User: I have a nanobody and its target, a CdiI immunity protein domain-containing protein from Pelomonas sp. Root1217.

Target: MKPESSYLASLGELATLKSTIGGWYHQDAYLDFETDDDIWRSIVEGRDGDEMRRLTAQIVDLLLREDHEVLGLWNTHAHSHRLDDANEAREFFGAMLKFFKGAAK

Starting nanobody: EVQLVESGGGLVQPGGSLRLSCAASGRTLDADFMGWYRQAPGKGRELVAGIFSLPRYIGYADSVKGRFTISRDNAKNTLYLQMNSLRPEDTAVYYCAFASIDLSDNTFRMYKYWGQGTLVTVSS

Predicted starting complex, target first:
């Protein structure tokens, strides 16, 4: 194990994505924000361009993985609510990716 | 129809080098992601190196950073992985993957393409 993986947000570990979900989808997320778009806007405002590129790349990597990995990432790291199936999780992460792509300009 | 064919795997001693190639056929012109994954015995498949186009980003797993280099030859529609200073823990089946992502309108679609894999064994 190399210390660089934790602060460089290395590929394969999805560390940036996991910390983002855990940090913004806390148990009171929908008391602080009305919609997912509001949450995603807050993520964009709280990160620089390099962090957003890493986050976007990690979402793409996740979406290439098997269904149980996609669903499991959400259900392990989000504290606001669980998702019931992998299609729901894929649609959620796809919408998130679309929002981040539109905001990067 | 897109087909991906990996080559360049084999048996090599620790400290050696290999160059993997992934030739893409068919229409893969606007791939948003091109990368190499590997799967070691008893482990899950992990991303080793990737070229992302939206936004542009090239990334490596920490375990290979500084030793592996991903590159693409657009004229040959071929993705490469140069592997230097190989270690026994690099032993795995290596897969190339391409993805095209459609974010138009209100639909999300991801078109994924995987090769069949090429074995790299690093052993004395």

How does it sit, numbering each chain sequentially?

Model: It lies against a largely helical surface. Binder F33, F52, I101, F108 and M110 cover a nonpolar patch formed by target A57, V60, L63, L64, G94 and L97. In CDR2, P55 and Y57 meet the region around target R53, while CDR3's L103 reaches target K98 and K101. Framework Y37 hydrogen-bonds to target D61. All structures and binding outcomes here are computed predictions, not measurements.

User: Take each step against the parent, the best design so far. Is F108I a stronger or weaker binder?

Model: Neither; predicted binding is equivalent. This CDR3 position keeps target G94 but loses L63, so a smaller hydrophobic side chain seems sufficient. The parent stays.

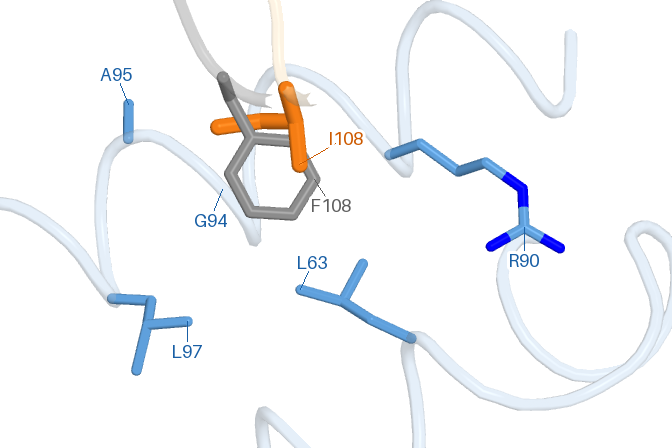
F108I appears near target L63 and G94, with the old side chain gray, the new one orange and target residues blue. Throughout, dashed lines are the polar contacts of just the one model drawn; the description keeps to bonds found in a majority of the models.

User: Does F108D favour or disfavour binding?

Model: It is predicted to disfavour binding. The ring's contacts with target L63 and G94 give way to an uncertain placement. A carboxylate probably suits this nonpolar spot poorly, and F108 stays.

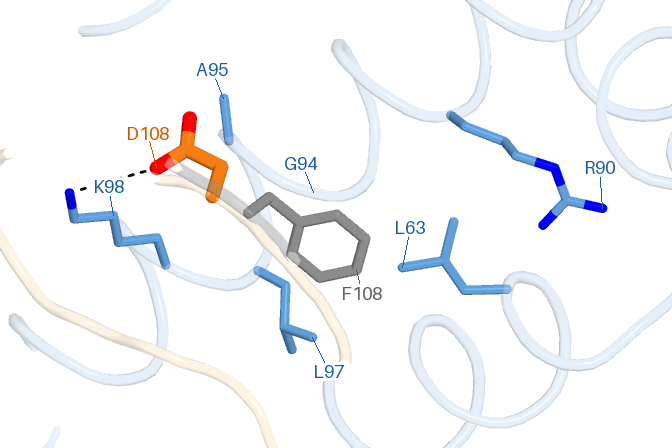
F108D is shown near target L63, G94 and K98.

User: If F52E were made, would you call the result stronger or weaker?

Model: Much weaker, by prediction. F52 in CDR2 rests against target A57 and V60, whereas the glutamate variant cannot be placed reliably. Burying charge against those nonpolar residues is likely costly, so F52 remains.

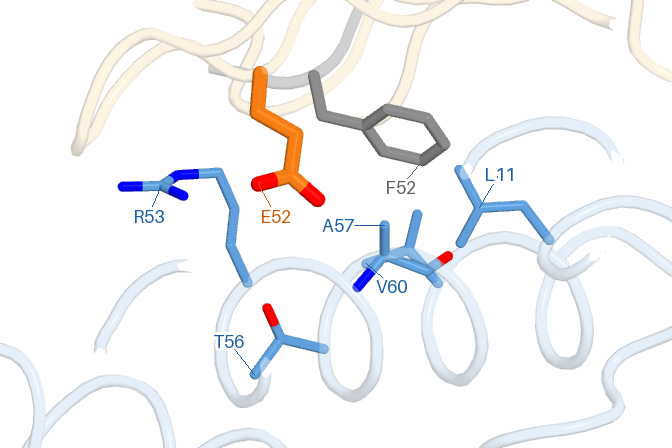
F52E is shown near target A57 and V60.

User: Which describes T28I, stronger than the parent or weaker?

Model: Stronger, as modelled, and it becomes the parent. Neither side chain at this CDR1 position touches the target consistently, so contacts don't explain the gain.

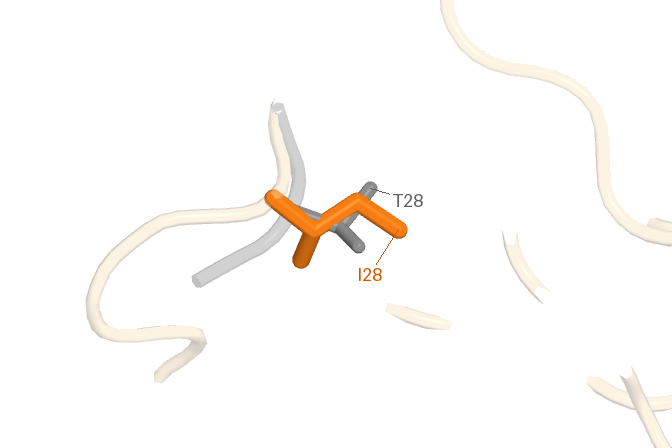
T28I is shown with no target residue close enough to draw.

User: How does Y57N affect binding?

Model: It is predicted to disfavour binding heavily and is dropped. Tyrosine spans target R53, R54 and A57, but asparagine reaches only R53. The nanobody repositions, and its Y37 loses target D61 and L64. The broad ring probably steadies the whole arrangement.

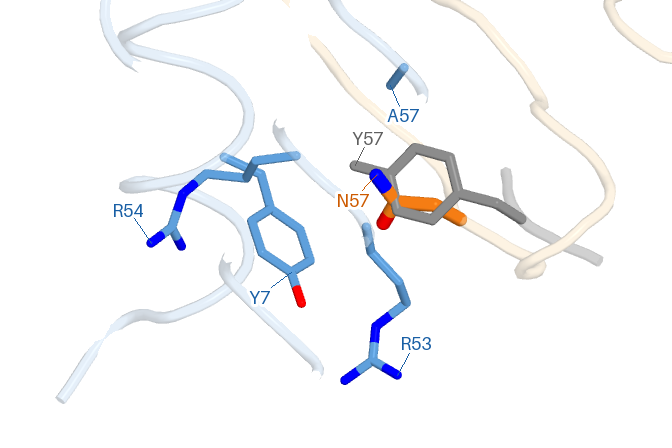
Y57N is shown near target R53, R54 and A57.

User: Would L54Y, P55D and R56E together be stronger or weaker?

Model: Weaker, in the prediction, so the parent stands. These CDR2 changes lose faint contacts from position 54 to target K101 and from 56 to R53. D55 keeps target R53 but loses T56 and A104, and the binder shifts. Adding acids near an arginine brings no salt bridge here, though no single change can be blamed.

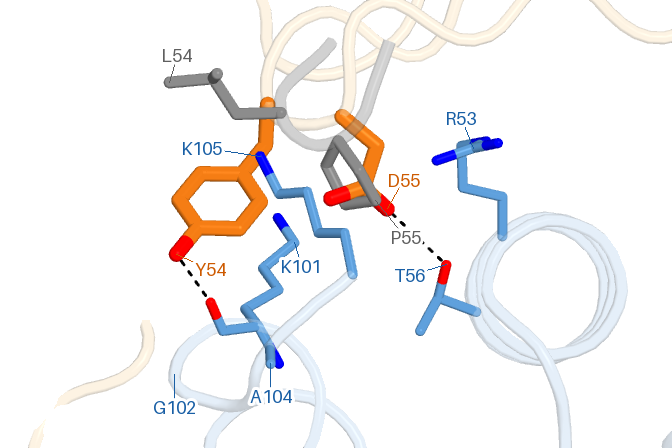
P55D and L54Y are shown near target R53, T56 and K101.

User: Is F33T stronger or weaker than the parent?

Model: Neither; computed binding is about equal. In CDR1, threonine keeps target V60 but loses L64, and binder L103 loses its backbone hydrogen bond to target K98. The large ring seems dispensable, but the parent keeps it.

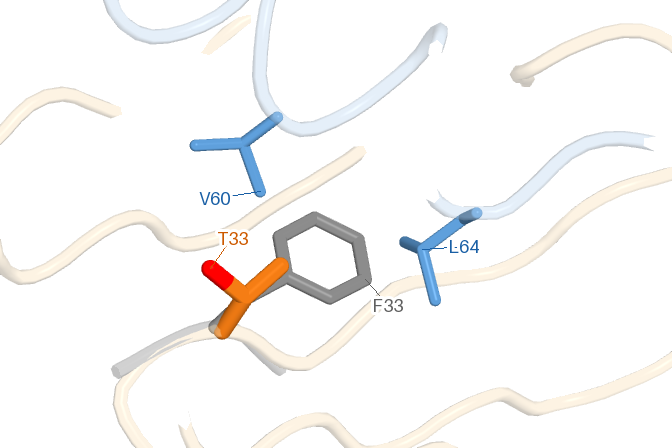
F33T is shown near target V60 and L64.

User: Do F52Q, L54A and L103R together favour binding?

Model: They are predicted to disfavour it sharply and are discarded. Q52 hydrogen-bonds to target R53, T56 and A57, and A54's backbone to K101, but binder positions 52 and 101 both lose target V60. R103 gives up L103's contacts with target K98 and K101 and brings positive charge near the latter. Lost nonpolar contact and repulsion may both contribute.

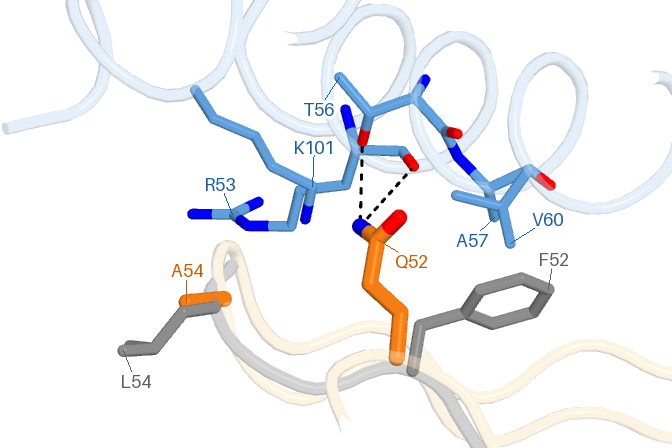
F52Q and L54A are shown near target T56, V60 and K101.

User: Would you call L29E, L54I and N106D together stronger or weaker?

Model: Stronger, as predicted, and all three carry forward. I54 settles against target K101, which leucine only grazed, and binder P55 gains target A57. Positions 29 in CDR1 and 106 in CDR3 have no lasting contact before or after. A closer CDR2 fit is plausible, but the credit belongs to the set.

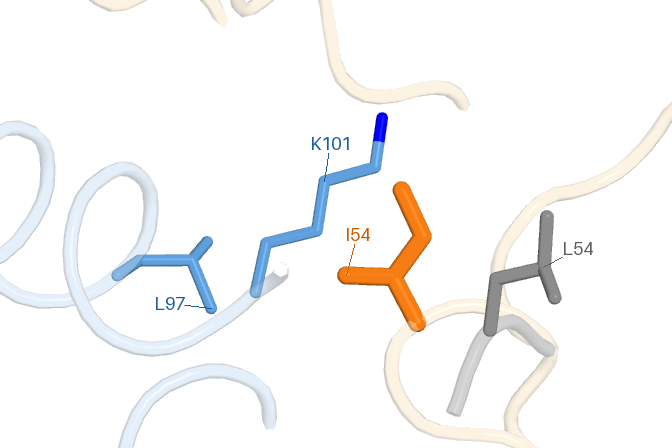
L54I is shown near target L97 and K101.

User: Does combining F52Y, P55T and S104V give a stronger or weaker binder?

Model: A far weaker one is predicted, leaving the parent in place. Y52 keeps target A57 and V60 and hydrogen-bonds to D61, while binder Y37 and L47 lose D61. T55 keeps only target T56, and CDR3 position 104 still just brushes K98. The new hydroxyl may compete with Y37, though its effect isn't isolated.

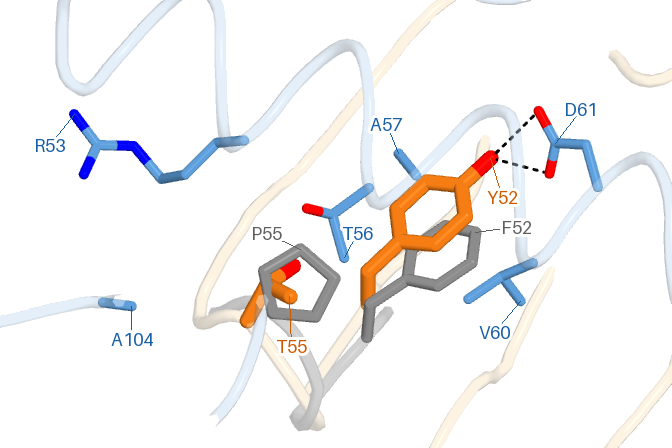
F52Y and P55T are shown near target T56, A57 and D61.

User: Does I101T help or hurt binding?

Model: It is expected to hurt badly, so I101 stays. This CDR3 isoleucine bridges target V60 and L97; threonine loses both and merely skims target K101 as the binder moves. The site appears to need more hydrophobic bulk.

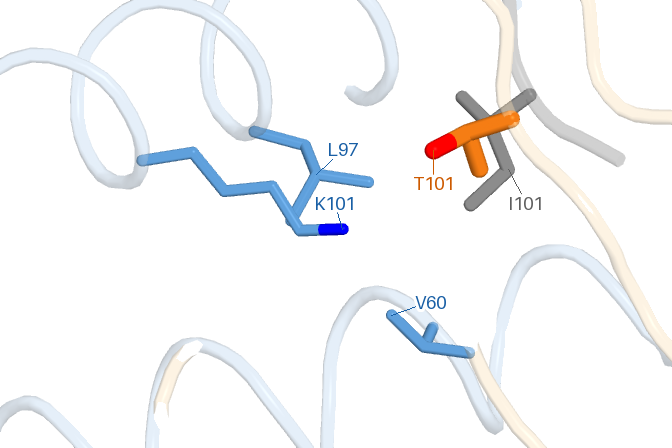
I101T is shown near target V60, L97 and K101.

User: Would F33Y come out stronger or weaker?

Model: Much weaker, as computed, and it is not kept. Both rings touch target V60 and L64, and binder D32 even gains a salt bridge to target K101, so contacts don't explain the loss. Since the shorter threonine is tolerated, perhaps a hydroxyl at the ring's tip lacks room or a partner.

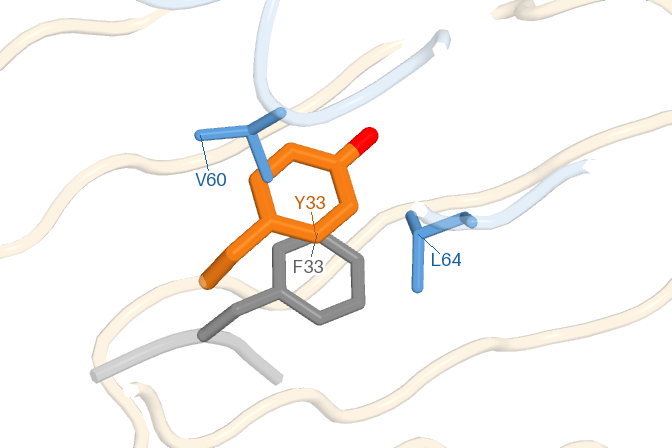
F33Y is shown near target V60 and L64.

User: Is F52S stronger or weaker than the parent?

Model: Far weaker, by prediction, so F52 stays. Serine loses target A57 and V60, and the nanobody sits differently. With glutamate also unfavourable, this suggests that the nonpolar ring itself matters, beyond simply avoiding charge.

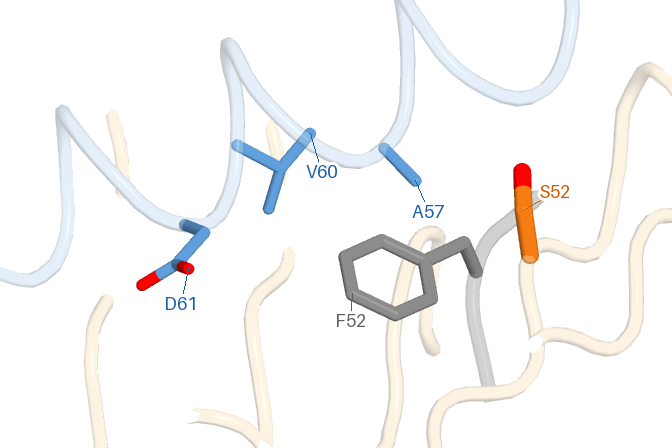
F52S is shown near target A57, V60 and D61.

User: Does P55V favour or disfavour binding?

Model: It is predicted to favour binding and joins the parent. Proline touches target R53, T56 and A57, and valine only T56, so contacts don't account for the gain. Removing proline's backbone constraint might let CDR2 relax.

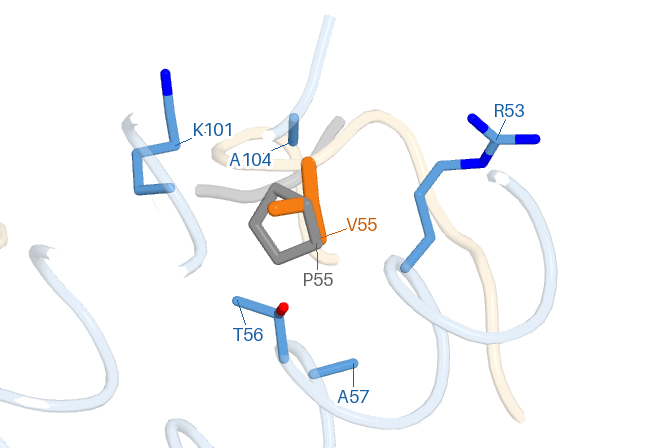
P55V is shown near target R53, T56 and A57.

User: With A99S, would the result be stronger or weaker?

Model: Neither; modelled binding is comparable, and the parent is unchanged. Both small side chains at this CDR3 position only graze target L64, which may be why the hydroxyl matters little.

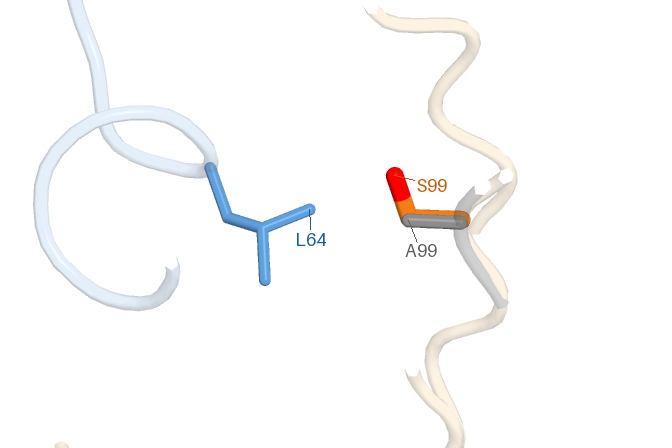
A99S is shown near target L64.

User: Which describes R56K, D105E and F108K together, stronger or weaker?

Model: Weaker, in the prediction, so none is kept. Position 56 still brushes target R53, and E105 trades a backbone hydrogen bond to target K98 for a salt bridge. K108 loses target L63, touches G94 and A95, and sits near the like-charged K98. Repulsion could offset the bridge, but the changes aren't separated.

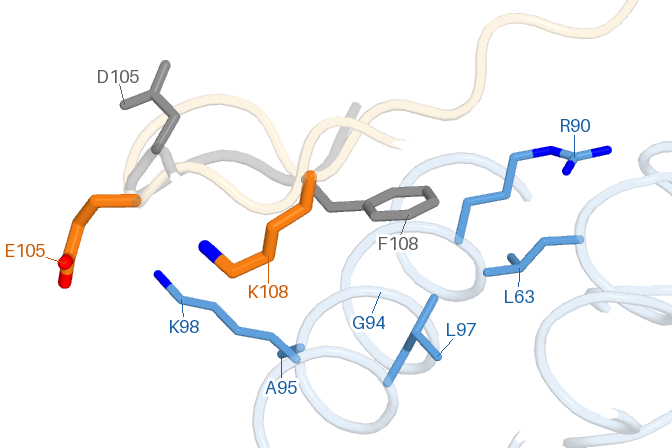
F108K and D105E are shown near target L63, G94 and K98.

User: Do F33M, F52Y and V55T together favour or disfavour binding?

Model: They are predicted to disfavour it strongly and are left out. M33 retains target V60 and L64, and T55 retains T56. Y52 again hydrogen-bonds to target D61, while binder Y37 loses its close fit against that residue. Both combinations containing Y52 also contain T55, so neither can be singled out.

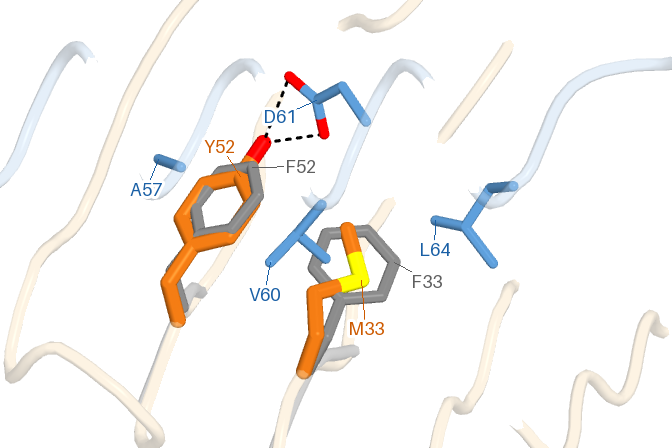
F52Y and F33M are shown near target V60, D61 and L64.

User: Which design comes out best overall?

Model: The one carrying T28I, L29E, L54I, P55V and N106D. It is predicted to bind far better than the start, with a confidently modelled interface.

Its sequence: EVQLVESGGGLVQPGGSLRLSCAASGRIEDADFMGWYRQAPGKGRELVAGIFSIVRYIGYADSVKGRFTISRDNAKNTLYLQMNSLRPEDTAVYYCAFASIDLSDDTFRMYKYWGQGTLVTVSS

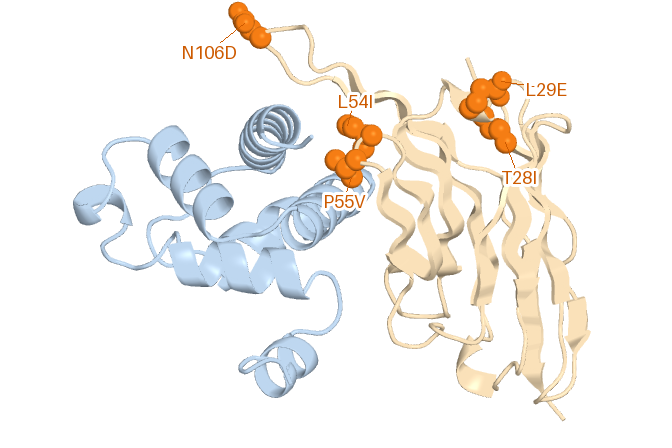
The final complex shows the target in pale blue, the binder in pale orange and side chains changed from the start as orange spheres.

User: What does this target want from a binder?

Model: The predictions favour nonpolar cover of target A57, V60 and L97, with phenylalanine at binder position 52 and isoleucine at 101, plus a broad tyrosine at 57 across target R53 and R54. Each suffers greatly when replaced alone by something polar. The best design also keeps binder Y37 bonded to target D61, M110 against target L63 and L64, and L103 beside target K98 and K101.

There is more freedom at binder 108, which accepts phenylalanine or isoleucine, and at 33, which accepts phenylalanine or threonine. Valine is favoured at 55 and isoleucine at 28, as is I54 in company with E29 and D106.

The predictions argue against small or charged side chains at 52, aspartate at 108 and tyrosine at 33. Combinations placing positive charge beside target K98 or K101 also fare worse, and a new hydrogen bond or salt bridge is no guarantee of better predicted binding.